# Mutational analysis of a minibinder against a CHRD domain-containing protein

The chosen site on this CHRD domain-containing protein from an Actinomycetes bacterium posed a problem of fit. A 75-residue helical binder had to cover a largely nonpolar surface assembled from strands, proline-containing loops and a helix, while accommodating histidines and exposed backbone. All structures and binding outcomes described here were computed, and none was measured.

Target sequence: MSVSSGEKGERMHRRSLLAATVLAALATVGTAGARPDGGDQGTMCVHNTRLVAANETTGSTSTAKGHAQIKVQNDGAIQWKVFVLNRDGETFFAGHVHVGLVGVAGPVVLPLHLGPATTARQIRDRGESSASTTLGAAICTNPSNYYVNYHTTAFPGGAIRGQLG

Starting binder: MITLPELYIKLYAYGQSELAQIVFLVYDALSEEDAREFLAEISRVDPDDKEAFVREVKRVAEEFARKLEREAAAQ

The two are predicted to dock like this:
């Protein structure tokens, strides 16, 4: 991300919102919150992307390949279906949507539901979140600002990645 | 010293998936120096002592999240 005086102010503002969100979440940590009920709401947009190491900013040499579909419902709920072929048994531990243009590493905006770390040869991650309806609309408007990635113990900053637009 | 992936995986193994996600978010937002300190503080507790480990991770995550909040407010 290129930084200027105005952009520096925006970055600091986003960090303040992140910190407040994290502190609120820590105060309420317990069982997972109620899942949003997306129901049959119609589709605002659908984006498919391939996840490959060459798209990462970490110098990843991962041999895993994946495909991610992000679907945003009209009420802003975000659904995903991800498949990763992990032929060499890499240890995957997390997956996210991040904000960032091609070649730029940016912050997490949506944790996906990979679950416990896995070396499985075939990995599926499916879920839904209505935690931020603003995020869903933003993805539909400017999908190229966002990417899906997965992290391995070898590449904690990211192993395989694909832009949504 | 504990690494971010080791920390995240251990928290999941302890049934602390939400805390693991919070820890990742905090770590991701910290400067390189603060991220090292974050892991160093957590490394002082035995990761195999589940109750103490989870308690200490929560405390340290809150400490560094408040640091982020103070730094953002100072701008």
């Amino acid at each position: 991300m290129s930084v200027s005086s105005g952009e520096k102010g925006e970055r600091m503002h986003r960090r303040s919102l992140l910190a407040a969100t994290v502190l609120a979440a820590l105060a309420t940590v317990g069982t997972a919150g109620a899942r949003p009920d997306g129901g049959d709401q119609g589709t605002m947009c659908v984006h498919n992307t391939r996840l490959v190491a060459a798209n990462e900013t970490t110098g990843s040499t991962s041999t895993a390949k994946g495909h991610a579909q992000i679907k945003v419902q009209n009420d802003g709920a975000i659904q995903w279906k991800v498949f990763v072929l992990n032929r060499d048994g890499e240890t995957f531990f997390a997956g996210h949507v991040h904000v960032g243009l091609v070649g730029v590493a940016g912050p997490v905006v949506l944790p996906l539901h990979l679950g416990p770390a896995t070396t499985a040869r075939q990995i599926r991650d499916r879920g839904e979140s209505s935690a931020s309806t603003t995020l869903g609309a933003a993805i539909c408007t400017n999908p190229s600002n966002y990417y899906v990635n997965y992290h391995t113990t070898a590449f904690p900053g990211g192993a395989i990645r694909g832009q949504l637009g | 010293m504990i690494t971010l992936p080791e920390l995240y995986i251990k928290l999941y193994a302890y049934g602390q998936s939400e805390l693991a996600q919070i820890v990742f978010l905090v770590y991701d937002a910290l400067s390189e120096e603060d991220a090292r300190e974050f892991l160093a503080e957590i490394s002082r507790v035995d990761p195999d002592d589940k109750e103490a480990f989870v308690r200490e991770v929560k405390r340290v995550a809150e400490e560094f999240a408040r640091k982020l909040e103070r730094e953002a407010a100072a701008q």

Each design was made from, and compared with, the best sequence so far, termed the template. Mutations always refer to the binder.

## 1. p.Pro5Tyr + p.Glu18Asn + p.Gln21Trp

These mutations were predicted to destabilize the complex severely. In the template, binder Pro5 in helix 1 rested against target Phe93, Thr153 and Pro156, whereas binder Glu18 and Gln21 in helix 2 only grazed the target. No reliable pose emerged. Either new aromatic ring might have caused crowding, but their effects could not be separated.

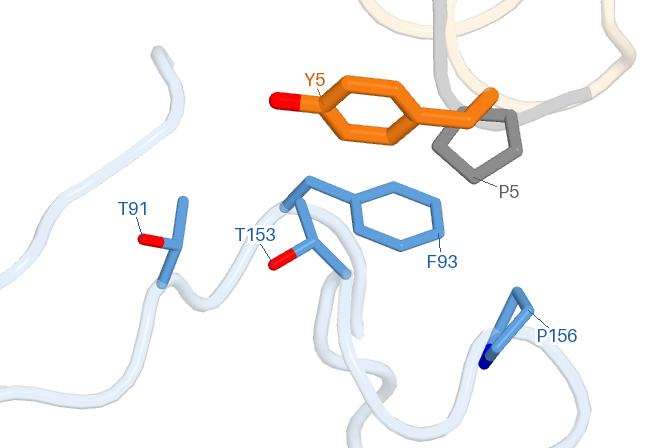
p.Pro5Tyr near target Phe93, Thr153 and Pro156, with the old side chain gray, the new one orange and target residues blue. Here and below, any dashes link polar atoms that lie close in one sampled model; the discussion ignores those that don't recur across predictions.

## 2. p.Ala65Trp

Tryptophan at this helix 4 position was predicted to destabilize the complex. It retained alanine's contacts with target Val22 and Leu23 and reached Ala19, but binder Val26, Ala61 and Arg66 lost their packing on that same target helix. The broad, rigid indole may have wedged the surfaces apart.

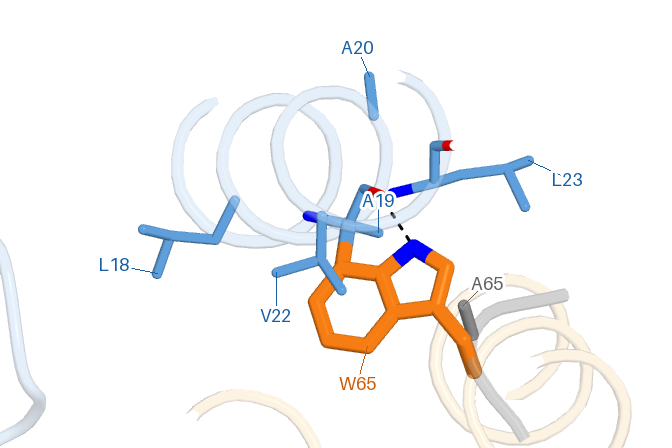
p.Ala65Trp beside target Ala19, Val22 and Leu23.

## 3. p.Glu18Val

Predicted stability was essentially unchanged by this mutation. Valine packed against target Val29, which glutamate had only brushed, and binder Ala29 met target Leu18. Binder Ala61 and Arg66 lost contacts, possibly offsetting those gains. The template was retained.

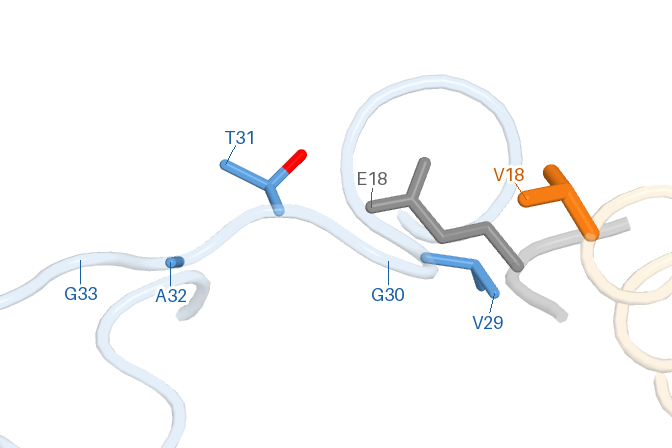
p.Glu18Val near target Val29 and Thr31.

## 4. p.Tyr12Thr

A large predicted destabilization followed this helix 1 mutation. Binder Tyr12 had lain against target Gly115 and Pro116, a loop surface well suited to a flat ring. The short threonine scarcely reached Pro116, and a new hydrogen bond from binder Gln21 to target His96 evidently did not compensate.

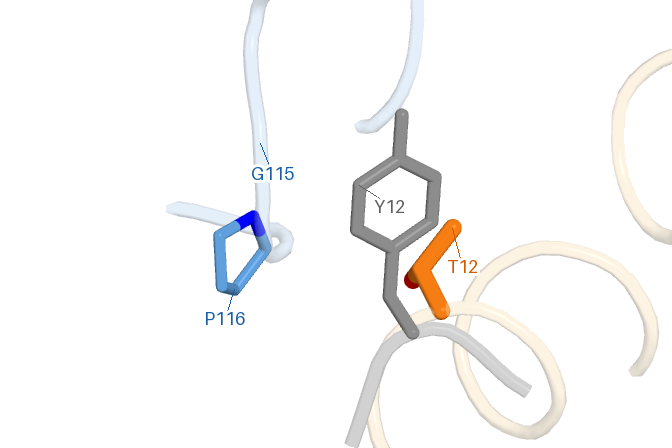
p.Tyr12Thr opposite target Gly115 and Pro116.

## 5. p.Pro5Asp + p.Tyr12Phe + p.Glu62Asp

This combination was predicted to destabilize the complex greatly, and its pose was uncertain. Phenylalanine preserved the ring at binder position 12, while Asp62 shortened a side chain that had met target Leu26. Placing charged Asp5 by target Phe93 and Pro156 seemed the harshest change, although it was not tested alone.

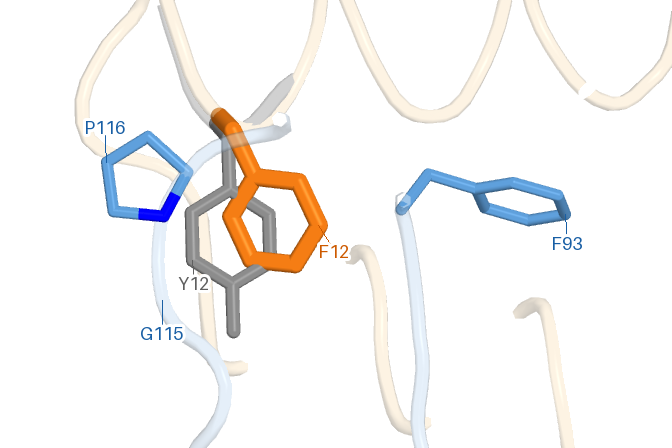
p.Tyr12Phe, overlaid on the template's pose, near target Phe93, Gly115 and Pro116.

## 6. p.Glu18Lys + p.Leu25Met + p.Leu68Ala

Together, these mutations were predicted to stabilize the complex. Binder Lys18 formed a hydrogen bond to the backbone of target Thr31, Met25 kept leucine's contact with target Val108, and position 68 remained marginal. Binder Glu69 gained packing on target Ala19, while binder Ala61 left target Leu26. The hydrogen bond or methionine's flexibility may have helped, but neither was isolated. This design became the template.

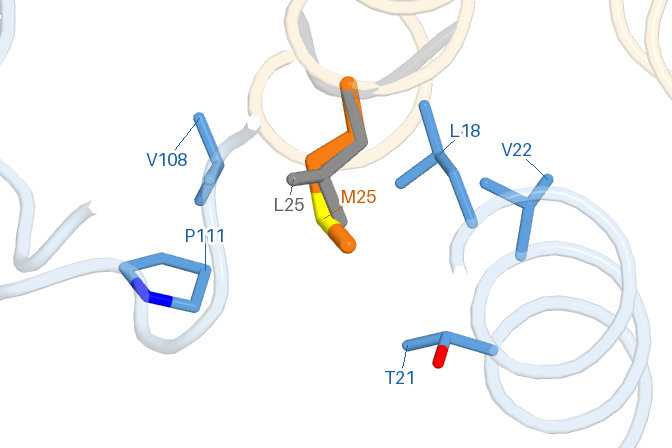
p.Leu25Met among target Val22, Val108 and Pro111.

## 7. p.Phe24His

Histidine here was predicted to destabilize the complex sharply. Binder Phe24, in helix 2, had nestled among target Phe93, His96, Val108 and His151, and the mutant could not be placed with confidence. A smaller, polar imidazole probably filled this pocket poorly and cost more to remove from water.

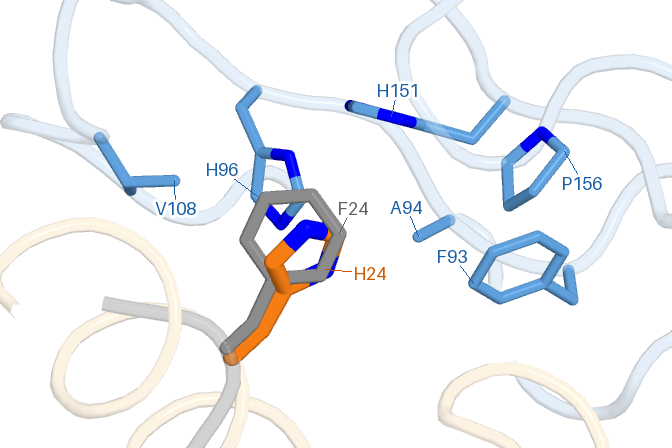
p.Phe24His among target Phe93, His96, Val108 and His151.

## 8. p.Tyr12Ala + p.Asp28Glu + p.Arg66Lys

The predicted effect of this set was destabilizing. Binder Ala12 lost hold of the target loop, the longer Glu28 lacked aspartate's hydrogen bond to the target Val108 backbone, and Lys66 only skimmed target Leu23. Binder Gln21 again bonded to target His96. Any of the losses could have contributed, and the contacts did not explain why the penalty was milder than with p.Tyr12Thr alone.

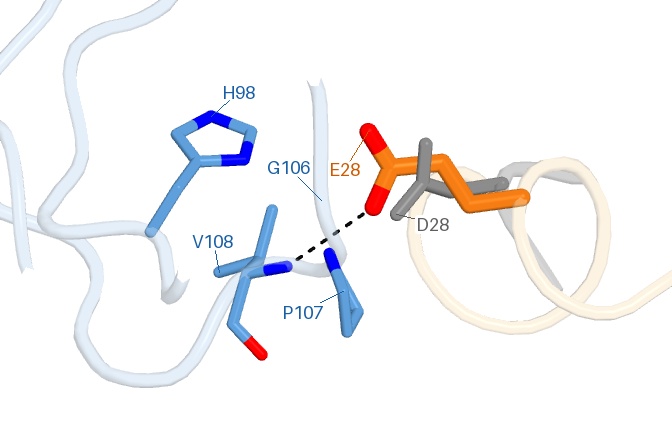
p.Asp28Glu beside target His98, Pro107 and Val108.

## 9. p.Ala35Arg + p.Lys50Arg

The pair was predicted to stabilize the complex. Neither position, in binder helices 3 and 4 respectively, made steady target contact before or after, and binder Glu62 lost its packing on target Leu26. The contacts therefore left the gain unexplained. Both arginines were carried into the new template.

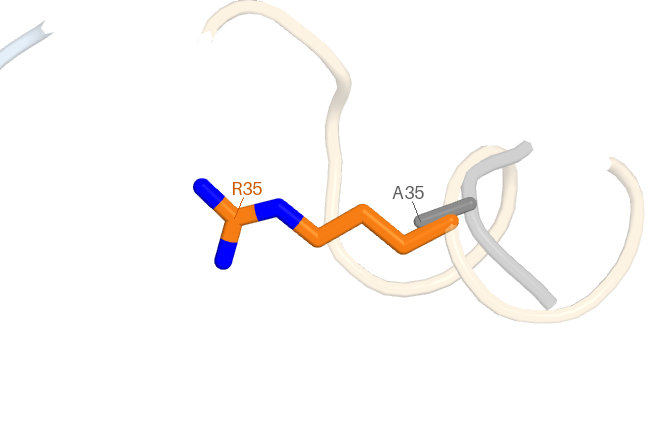
p.Ala35Arg, with no target residue close enough to be drawn.

## 10. p.Tyr8Lys + p.Gln21Ile

Severe destabilization was predicted for this design, which yielded no dependable pose. Binder Tyr8 had covered target Phe93 and Ala94, and binder Gln21 had leaned on target Pro111. Exchanging a ring for a charge at a nonpolar patch was a plausible cause, though branched Ile21 might also have fitted badly.

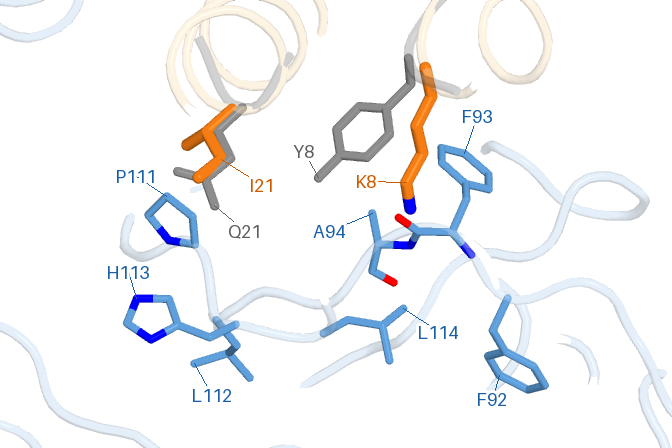
p.Tyr8Lys + p.Gln21Ile, overlaid on the template's pose, near target Phe93, Ala94 and Pro111.

## 11. p.Tyr12Phe + p.Lys18Leu + p.Asp28Thr

These changes were predicted to destabilize the complex. Binder Phe12 preserved the packing on target Gly115 and Pro116, and Leu18 met target Val29, where lysine had by now made only glancing contacts nearby. Binder Thr28, however, lacked the hydrogen bond to the target Val108 backbone, the most visible loss though not a proven cause.

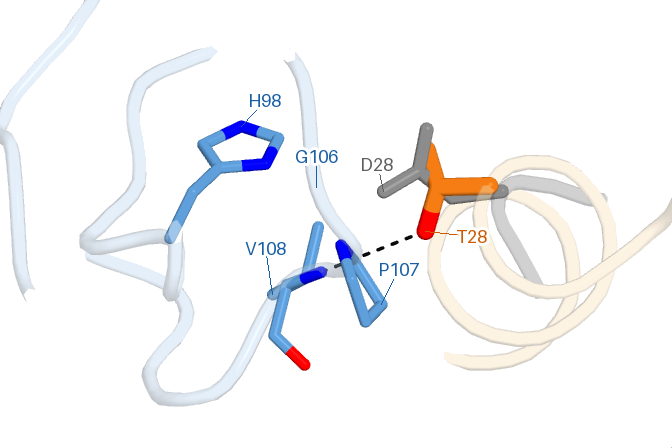
p.Asp28Thr next to target Pro107 and Val108.

## 12. p.Lys18Leu + p.Ala65Gly

This design was predicted to leave stability about the same, although the pose shifted. Binder Leu18 packed against target Leu26 and Val29, while Gly65 gave up alanine's faint contacts with the target helix. This region appeared to tolerate alternative arrangements. Neither mutation was kept.

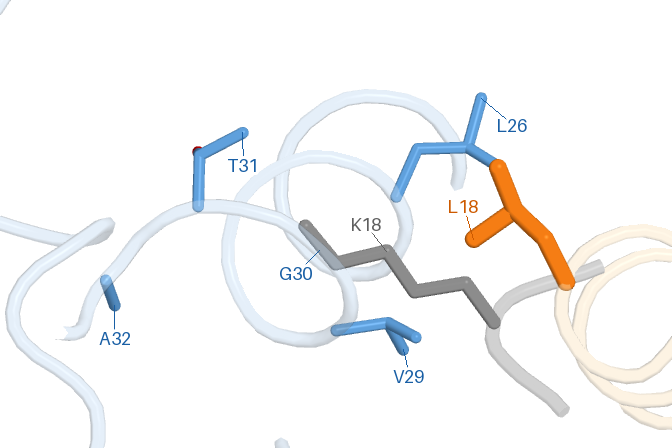
p.Lys18Leu near target Leu26 and Val29.

## 13. p.Phe24Leu + p.Ala61Ser + p.Glu71Pro

The complex was predicted to be strongly destabilized by this combination. In a shifted pose, binder Leu24 kept target Phe93 and His151 and reached Pro156, but lost His96 and Val108. Binder Leu4 and Tyr8 gained contacts as Pro5 and Ile9 lost some. Leucine probably could not replace the phenyl ring, although binder Pro71, which like Ser61 made no steady target contact, might have distorted helix 4.

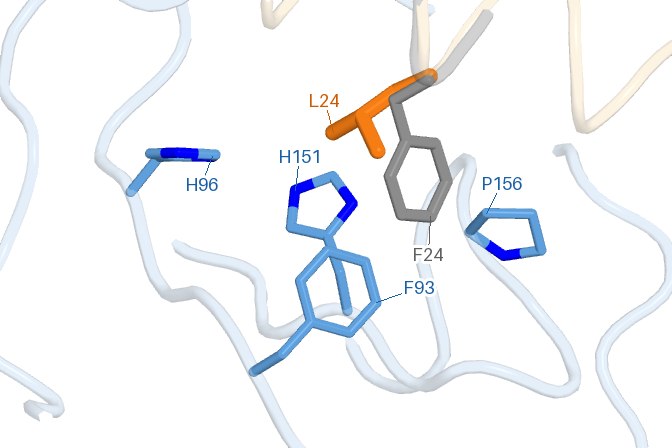
p.Phe24Leu, with the old binder overlaid on the new pose, among target Phe93, His96, His151 and Pro156.

## 14. p.Pro5Tyr

On its own, this mutation was predicted to destabilize the complex drastically, leaving no credible pose. The space bounded by target Phe93, Thr153 and Pro156 apparently suited compact, nonpolar proline, which also fits naturally near a helix start. This mutation could thus have sufficed for the outcome of design 1.

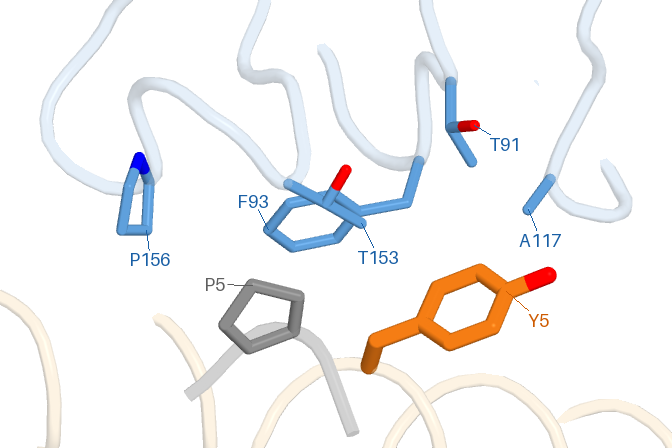
p.Pro5Tyr against target Phe93, Thr153 and Pro156.

## 15. p.Asp28Ser

Serine at this helix 2 position was predicted to stabilize the complex. It kept the hydrogen bond to the target Val108 backbone and added packing on target Pro107. A small, uncharged side chain may have approached the loop more easily than aspartate, while longer glutamate and branched threonine had both lacked the bond. This design became the template.

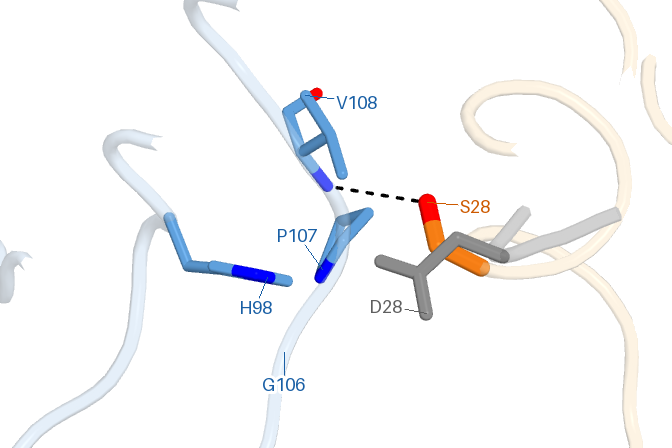
p.Asp28Ser beside target Pro107 and Val108.

## 16. p.Met25Leu + p.Ala65Arg

No appreciable change in stability was predicted for this pair. Binder Met25 had bridged target Ala25, Val108 and Pro111, whereas leucine faced only the target helix, at Val22, Ala25 and Leu26. Flexible binder Arg65 packed on target Leu26, and binder Gln21 and Ala72 gained contacts with target Val29 and Ala19, respectively. Gains and losses seemingly balanced, and the template stood.

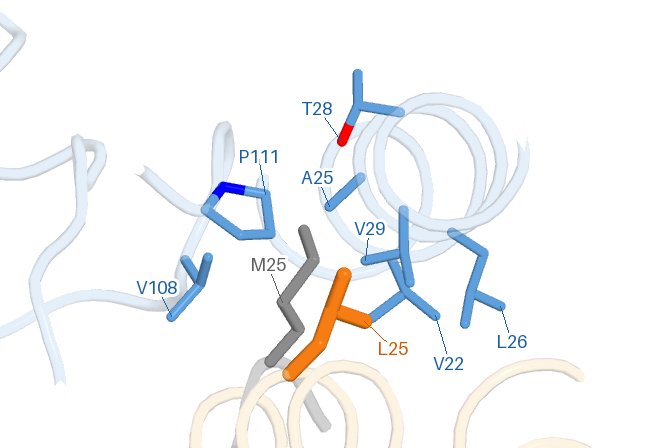
p.Met25Leu among target Val22, Ala25, Leu26, Val108 and Pro111.

## What the predictions favored

Design 15 was the best overall, carrying p.Glu18Lys + p.Leu25Met + p.Asp28Ser + p.Ala35Arg + p.Lys50Arg + p.Leu68Ala. Its interface was modelled with confidence, and its complex was predicted to be far more stable than the starting one.

Final binder: MITLPELYIKLYAYGQSKLAQIVFMVYSALSEEDRREFLAEISRVDPDDREAFVREVKRVAEEFARKAEREAAAQ

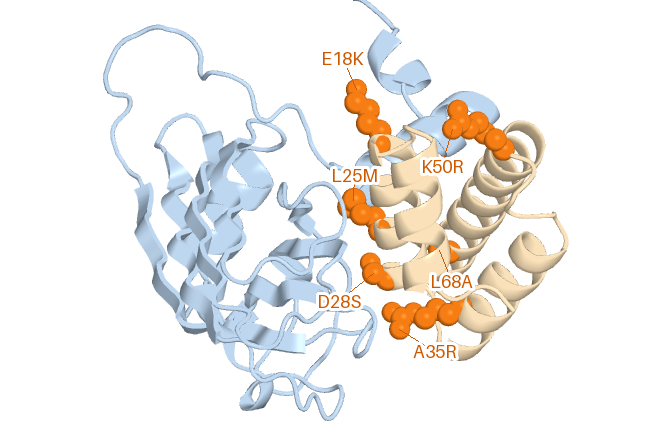
The final complex, with the target pale blue, the binder pale orange and side chains differing from the start as orange spheres.

The predictions favored an interface carried by binder helices 1 and 2. Compact Pro5, aromatic Tyr8 and aliphatic Ile9 gathered around target Phe93, a ring at binder position 12 covered target Gly115 and Pro116, and binder Phe24 filled the pocket by target His96 and His151. Binder Gln21, Met25 and Val26 extended the packing, and small, polar Ser28 bonded to the target Val108 backbone. Binder positions 18 and 65 were more permissive, apart from tryptophan at 65.

The predictions disfavored bulk at binder position 5, loss of the ring at 12 and histidine at 24. Less certainly, because other mutations accompanied them, they also argued against charges at 5 or 8, leucine at 24, and side chains at 28 that gave up the backbone hydrogen bond.